Reading the interface of a minibinder against a death-on-curing toxin

The target was a type II toxin-antitoxin system death-on-curing family toxin from Micromonospora endophytica.

Target sequence: MAKVRDAGILVAAATRPHAHLVGRAVYPTALDKAAALLHGLMMWRPLDLWNAGLAWAAMRVFLSRSGLTFSMPAKERMALTDALTSGEVNSVEELAVRLSPYLEMSS

Starting minibinder: MSEKLKKLLEKFFEKNPDISEKSRKKLEKIADKLEKAGKIFEKYYGGNLSDETEDTLVAIAQIIFLRQVLGMPLEEAIDRVTKMEREQ

Predicted structure:
Amino acid sequence: MAKVRDAGILVAAATRPHAHLVGRAVYPTALDKAAALLHGLMMWRPLDLWNAGLAWAAMRVFLSRSGLTFSMPAKERMALTDALTSGEVNSVEELAVRLSPYLEMSS
Amino acid sequence: MSEKLKKLLEKFFEKNPDISEKSRKKLEKIADKLEKAGKIFEKYYGGNLSDETEDTLVAIAQIIFLRQVLGMPLEEAIDRVTKMEREQ
């Protein structure tokens, strides 16, 4: 069972998608916000284990609440997780690009 | 624990009446820990967490609780948490 390693990291990860600088959203679209959330939870490791699972689940909840359907297959999610943890994908912008083909507007 | 967080947890428990008192206390403990960390963050940030941030943090707490404490299947947990906001 995963335990919270650092509650402050969870707060920081939850704050990140909604950040503003000089009155402008740092992550302006739902996709950008979802990518920021996923990246923070996965990379900052607020839990002692299951951080990738939490990151994908939280991002999926966020996208669904934003009126989007996310359809990335599990095999591709695993590959993207590996790319993030290896440093091959090292920015929220690149992550958002990788996620974008799997988004559709729900109604 | 703030009144806003208390209301969110009460609504969650009303919609999930089969959760034992022991398990409810576990979620309350997780949520309280996150709220205390959030208050420290607000002190250094110089303002309150936004409603959007609080919703995200509550969703994270609910995901952890449903999956890791109750053992709910992941797809069901995601669906349940998604719907909590929409159903008020």

Every structure and binding outcome described here was predicted by computer, and none was measured.

The first trial, L34I + A59K + I78S, ranked about level with the starting design, which remained the reference, meaning the best design so far. In the binder's fourth helix, Ile78 had rested on the target's Ala57, Arg60 and Val61. Serine gave up the Val61 contact but hydrogen-bonded to Arg60, while Lys59 reached the target's Val61 and Arg65, and Ile34 kept Leu10 but lost Ala7. Gains and losses may have cancelled.

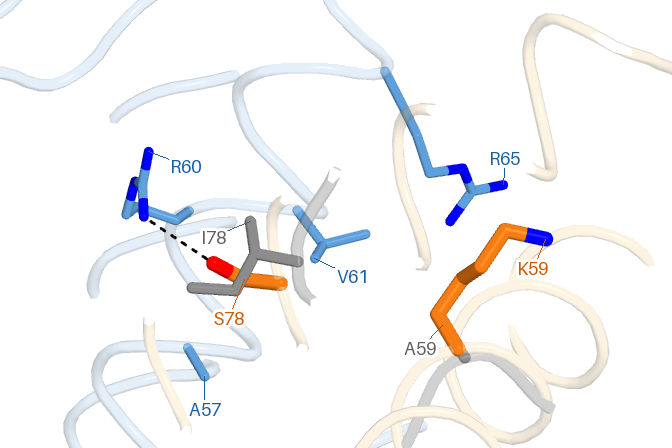
I78S and A59K are shown beside target Ala57, Arg60, Val61 and Arg65, with old side chains gray, new ones orange and target residues blue. Here and below, any dashes link polar atoms that lie close in one sampled model; only those that persist from model to model count as bonds in the text.

With R67E + V81Q, the second trial, predicted affinity fell sharply. Binder Val81 had leaned on target Val61 while its backbone hydrogen-bonded to Arg65; glutamine kept the packing but lost the bond. Binder position 67 still touched target Trp50, although with its charge reversed. A polar amide beside a valine, or an acid against an aromatic ring, could each have been costly.

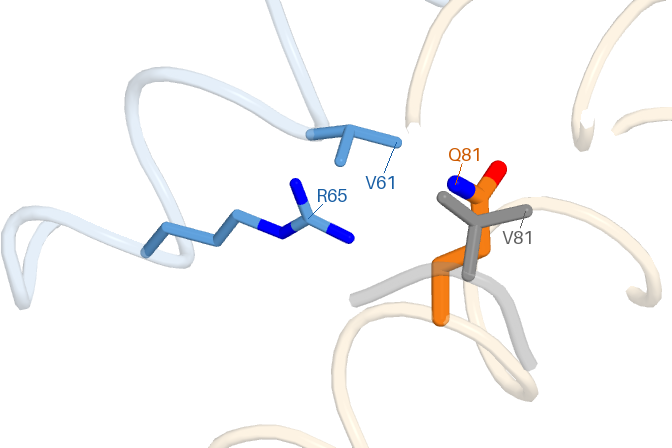
V81Q is shown with target Val61 and Arg65.

Trial 3 made E52L + I64V in the binder's third helix, and the modelled interface deteriorated greatly. Leu52 still lay against target His18, but the backbone hydrogen bond made by Glu52 disappeared, as did the bond from binder Thr56 to that histidine. Val64 retained target Leu54 with a shorter side chain. Looser packing may have added to the disturbance around His18.

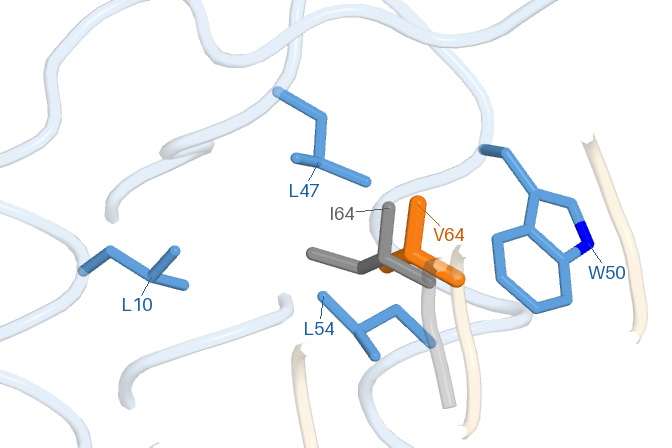
I64V is shown among target Leu10, Leu47, Trp50 and Leu54.

T82Y + R86N ranked lower in trial 4. Near the binder's C-terminus, Tyr82 extended threonine's contact with target Ser64 to include Arg65. However, Arg86 had donated a hydrogen bond to the backbone of Ser64, and the shorter asparagine found no lasting partner. Binder Thr56 also let go of target His18, so the extra aromatic contact apparently did not cover the losses.

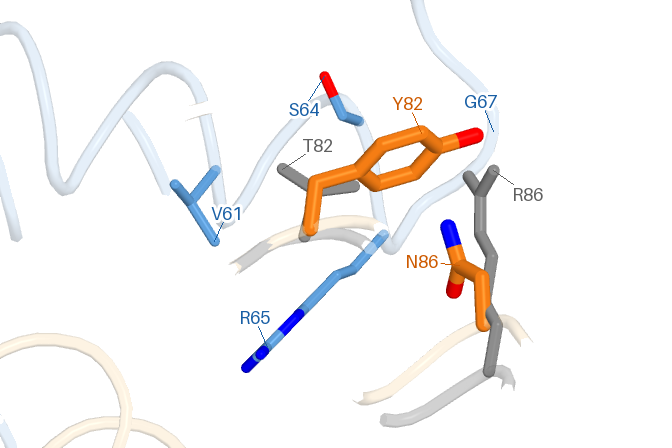
T82Y and R86N are shown near target Val61, Ser64, Arg65 and Gly67.

In trial 5, E52Y + I63A + R67I was expected to hurt badly. The variant could not be placed reliably on the target, so only the old contacts offered clues. Binder Ile63 had nestled among target Trp50, Leu54, Ala57, Ala58 and Val61, a nonpolar patch that alanine could hardly fill. That was a plausible cause, although the binder residues facing target His18 and Trp50 had changed too.

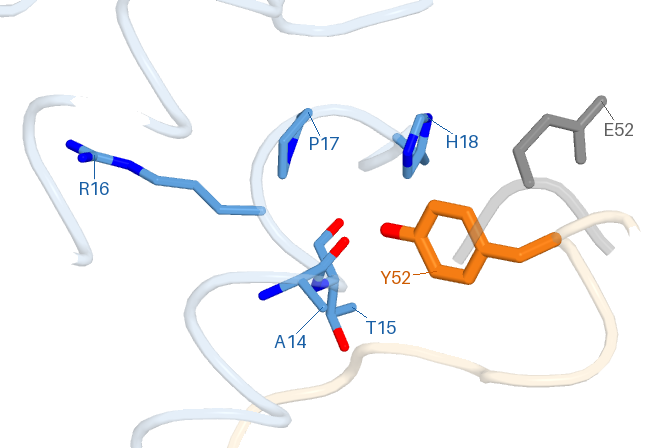
E52Y is overlaid on the reference pose beside target Ala14, Thr15, Arg16, Pro17 and His18.

Trial 6, T56E + I63Q + E85T, ranked far lower, again without a dependable binding geometry. Binder Thr56 had sat against target Ala14 and Leu37, and Glu85 had formed a salt bridge with target Arg65. The replacements would have removed that bridge and put a charge and an amide against greasy surfaces, where shedding water is expensive.

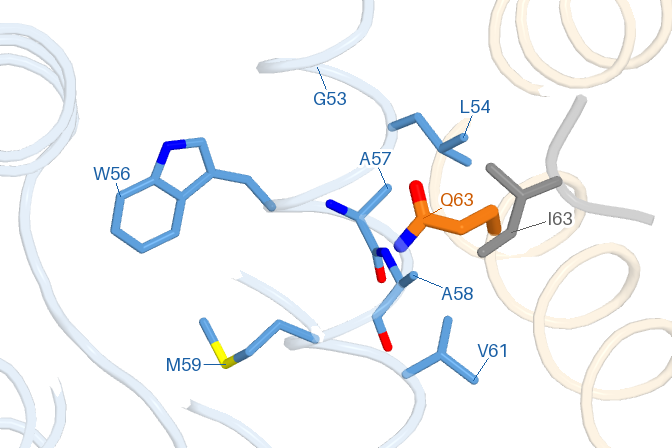
I63Q is overlaid on the reference pose near target Leu54, Ala57, Ala58 and Val61.

For T53S + L74D, in trial 7, predicted affinity rose. Binder Thr53 had touched target Ala14 and Thr15; serine kept only Thr15, and binder Ile60 now reached Ala14. Leu74 had merely grazed target Trp50 and Ala57, and aspartate made no consistent contact. Removing a methyl group may have let the third helix settle, and an acid may have suited the nearby target Arg60, but the contacts gave no clear explanation. Both replacements were carried into the new reference.

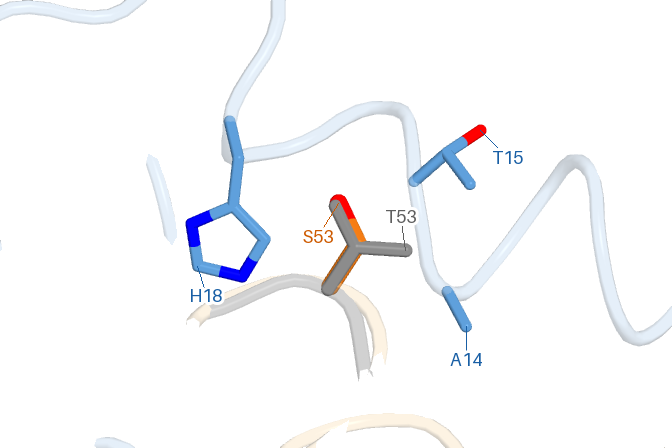
T53S is shown with target Ala14, Thr15 and His18.

The modelled interface deteriorated in trial 8, with S53N + Q68V. Binder Gln68 had hydrogen-bonded to the backbone of target Ala2. Valine packed against the target's Met1, Ala2 and Trp50, but its side chain had no polar group to preserve that bond. Asn53 stayed on target Thr15, while the bond between binder Thr56 and target His18 was lost.

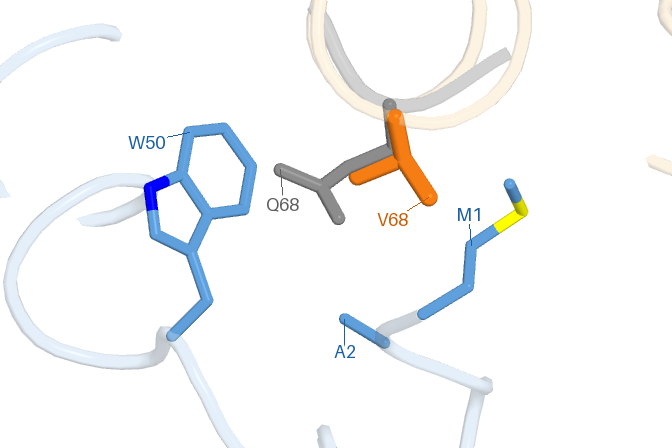
Q68V is shown beside target Met1, Ala2 and Trp50.

Trial 9 combined I63N + E75Y + T82D, and predicted affinity dropped steeply. No trustworthy complex emerged. Asparagine would have brought polarity into the nonpolar seat of binder Ile63, tyrosine would have ended the salt bridge from Glu75 to target Arg60, and aspartate would have placed a charge beside target Ser64. Their separate costs could not be told apart.

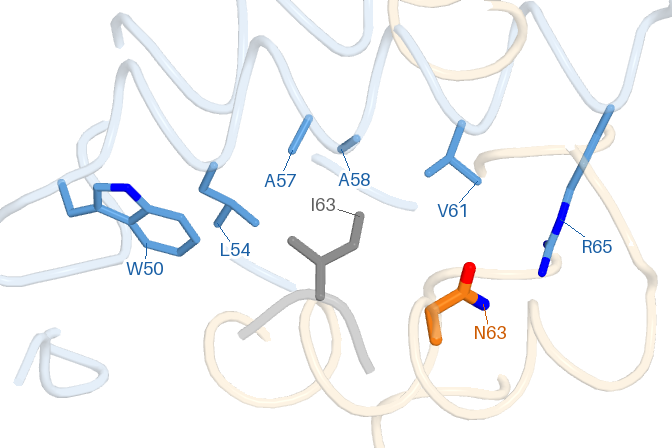
I63N is overlaid on the reference pose among target Trp50, Leu54, Ala57, Ala58, Val61 and Arg65.

E52L + E85D, trial 10, was expected to hurt. Binder Asp85 made a salt bridge to target Arg65, which Glu85 no longer did in this reference. Yet, as in trial 3, leucine at 52 came with the loss of the binder's hydrogen bonds to target His18, and binder Ile60 also slipped off target Ala14. The new charge pair was apparently too little compensation.

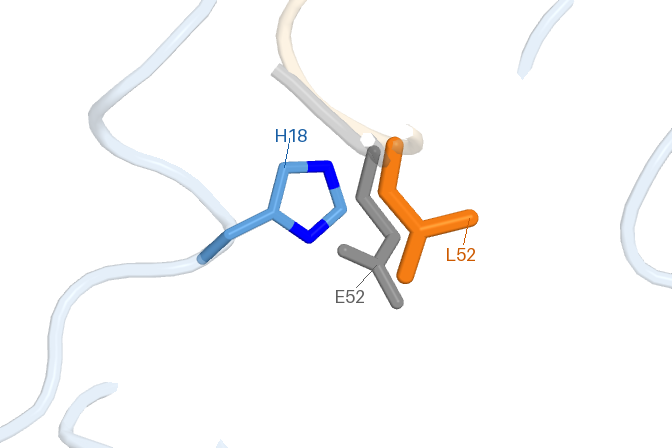
E52L is shown next to target His18.

Trial 11 brought K33A + Q68N + I78V, which ranked below the reference. Binder Asn68 preserved the hydrogen bond to target Ala2 but traded Trp50 for Met1. Val78 kept isoleucine's partners, and Ala33 lost what had been only a glancing contact with target Val4 and Ala7. Binder Thr56, Ile60 and Ile63 also shed contacts, suggesting that the shorter side chains left a looser fit overall.

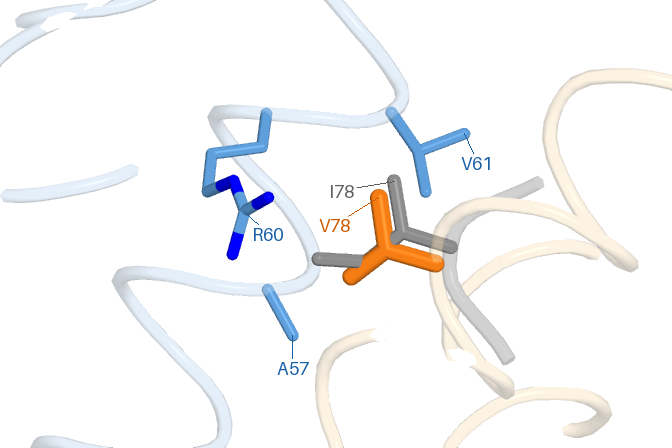
I78V is shown with target Ala57, Arg60 and Val61.

With L57F + I63T + T82V in trial 12, the modelled interface deteriorated severely. Binder Phe57 kept leucine's contacts with target Leu10, Val11 and Ala14, but Thr63 no longer reached target Ala58 or Val61, and Val82 only brushed target Ser64. Binder Ile60 also left target Leu54. Threonine branches like isoleucine but is smaller and polar, so it probably underfilled the patch, while the larger ring at 57 may have shifted the helix.

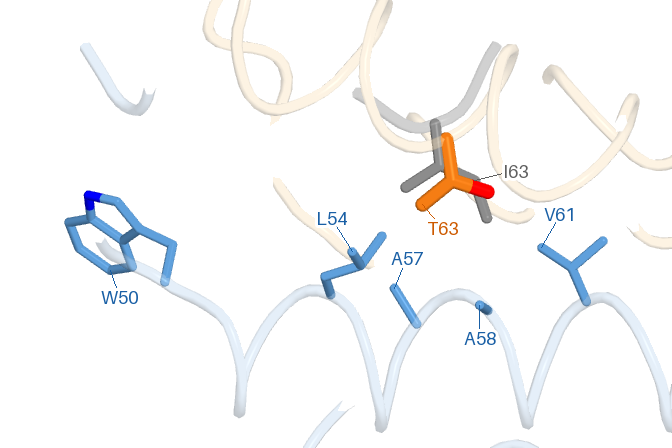
I63T is shown among target Trp50, Leu54, Ala57, Ala58 and Val61.

Predicted affinity fell in trial 13, which introduced G38L + S53H + I78Y. Binder Leu38 remained at the fringe of target Val11, and His53 added a contact with target His18. Tyr78 left target Ala57 and hydrogen-bonded to Ser64, while binder Val81 lost its backbone bond to target Arg65. The larger side chains found new partners, but perhaps at the price of displacing the fourth helix.

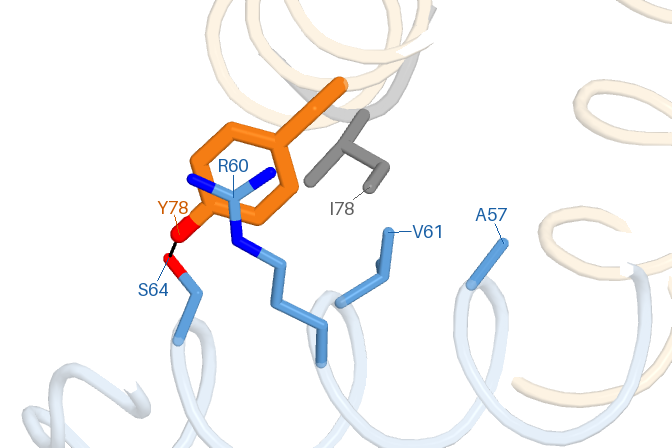
I78Y is shown with target Ala57, Arg60, Val61 and Ser64.

Trial 14, D55A + M84Y, left predicted affinity essentially unchanged, and the reference stood. Both binder positions only skimmed target Arg65, before and after, which probably explained their tolerance. Notably, the hydrogen bond from binder Thr56 to target His18 vanished here too, along with the contact of binder Ile60 with target Ala14. Those losses were therefore insufficient to explain the earlier declines.

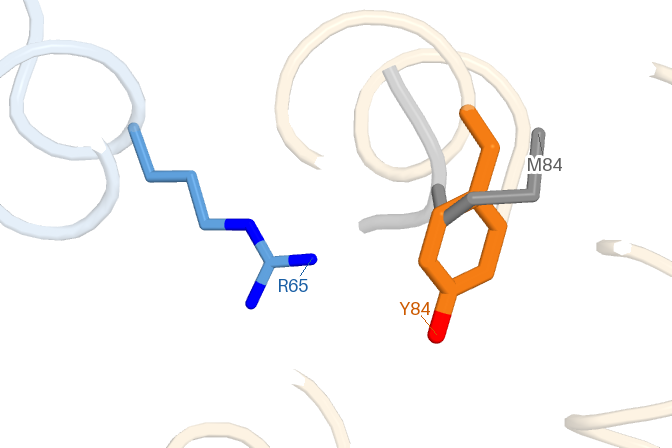
M84Y is shown beside target Arg65.

K33T + E52Q + I60P ranked far lower in trial 15. The binder had no well-defined position on the target. Its Ile60 had occupied a hydrophobic surface formed by target Leu10, Ala14, Leu41 and Leu54. Proline would both withdraw that side chain and interrupt the backbone hydrogen bonding of the third helix, making it the likeliest cause, though it was not tested alone.

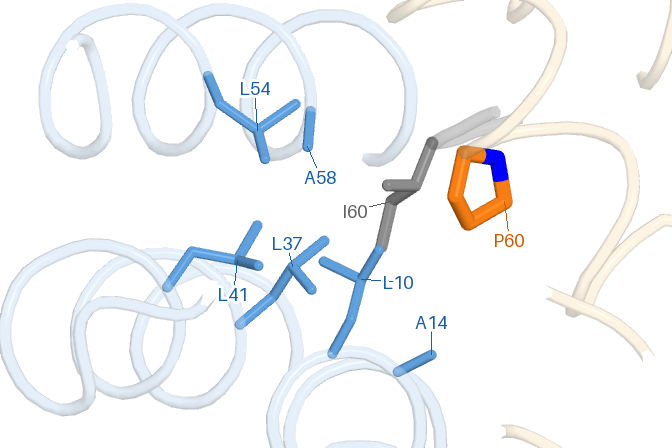
I60P is overlaid on the reference pose among target Leu10, Ala14, Leu37, Leu41, Leu54 and Ala58.

In trial 16, Q68H + T82K was expected to hurt. Binder His68 still packed against target Ala2 and Trp50 but lacked glutamine's hydrogen bond. Lys82 stayed on target Ser64 while bringing its positive charge close to target Arg60. Repulsion there may explain why binder Ile63 and Ile78 drew away from target Val61.

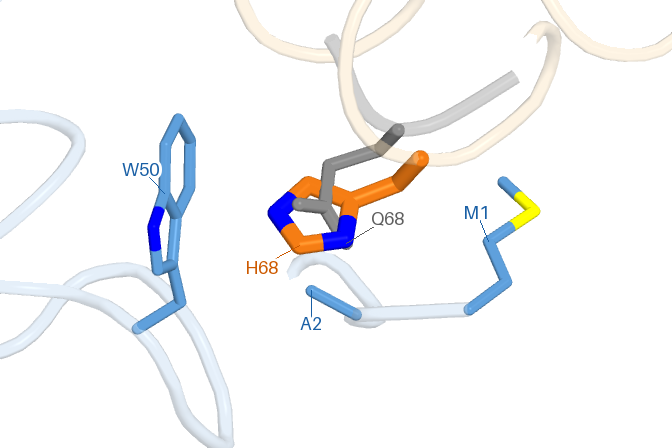
Q68H is shown with target Met1, Ala2 and Trp50.

Trial 17 made L34V + A37N + E85D, and predicted affinity fell a long way. In the binder's second helix, Leu34 had covered target Ala7 and Leu10, whereas valine hardly reached Leu10 and Val11. Asn37 pressed a larger, polar group against target Ala7 and Gly8, where alanine had fitted against Ala7. This helix probably seated less well, and the salt bridge from binder Asp85 to target Arg65 again brought no rescue.

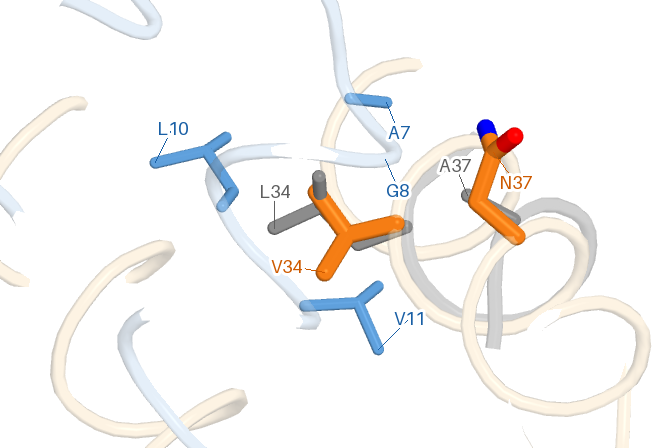
A37N and L34V are shown beside target Ala7, Gly8, Leu10 and Val11.

The modelled interface deteriorated drastically with L34R + V81F in trial 18. No convincing arrangement of the complex was found. Arginine would have put a charge where binder Leu34 met target Ala7 and Leu10, and phenylalanine may have been too bulky for the place of binder Val81 against target Val61. Either could have upset the fit.

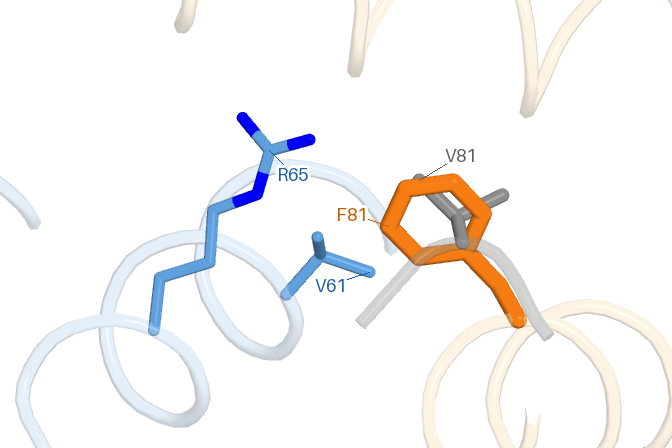
V81F is overlaid on the reference pose near target Val61 and Arg65.

Trial 19, S23N + T56I + E85M, ranked higher. Binder Ile56 gave up threonine's hydrogen bond to target His18, kept Ala14 and Leu37, and gained Pro17 and Phe62. Met85 lay along target Arg65 as glutamate had, position 23 stayed off the interface, and binder Phe41 picked up target Thr15. Fuller hydrophobic packing at 56 was the most plausible source of the gain, though it was not isolated. All three replacements were kept.

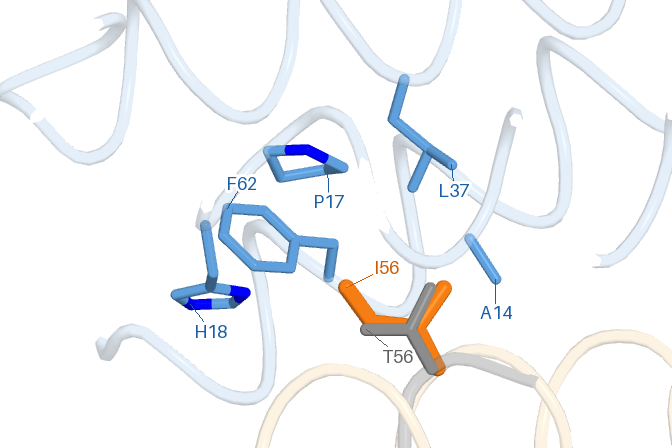
T56I is shown among target Ala14, Pro17, His18, Leu37 and Phe62.

That variant was the best overall. It carried S23N + T53S + T56I + L74D + E85M, ranked above the start and had a confidently predicted interface, in which binder Asp74 now joined Glu75 in forming a salt bridge with target Arg60.

Final minibinder: MSEKLKKLLEKFFEKNPDISEKNRKKLEKIADKLEKAGKIFEKYYGGNLSDESEDILVAIAQIIFLRQVLGMPDEEAIDRVTKMMREQ

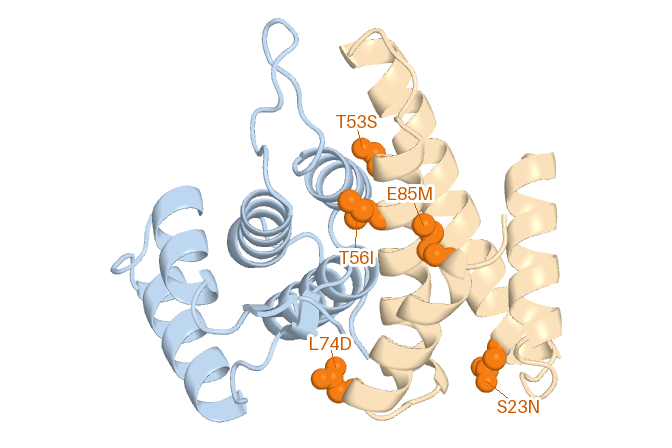
The whole final complex is shown with the target pale blue, the binder pale orange and the side chains that differ from the start as orange spheres.

Taken together, the predictions favored an intact third helix presenting a ridge of branched hydrophobic side chains. Binder Ile56 covered target Ala14, Pro17, Leu37 and Phe62, with Leu57 on target Val11 and Ala14, Ile60 on target Leu10, Leu41 and Leu54, and Ile63 and Ile64 around target Leu54. Every variant that shrank Ile63 or made it polar ranked far lower, although each carried other replacements too. On the flanks, the predictions favored leucine or isoleucine at binder position 34, a small alanine at 37 facing target Ala7, and a compact valine at 81 against target Val61.

Around that core, the favored binder kept Glu52 beside target His18, a small Ser53 against target Thr15, Arg67 on target Trp50, and Gln68 reaching both Trp50 and the backbone of target Ala2. It offered acids at 74 and 75 to target Arg60 and threonine at 82 to target Ser64, while a salt bridge to target Arg65 appeared dispensable. The predictions argued against charge or proline in the hydrophobic ridge, positive charge near target Arg60, and bulky aromatics at binder positions 78, 81 and 82. Above all, they favored filling the target's nonpolar surface closely, even at the cost of a hydrogen bond at its edge.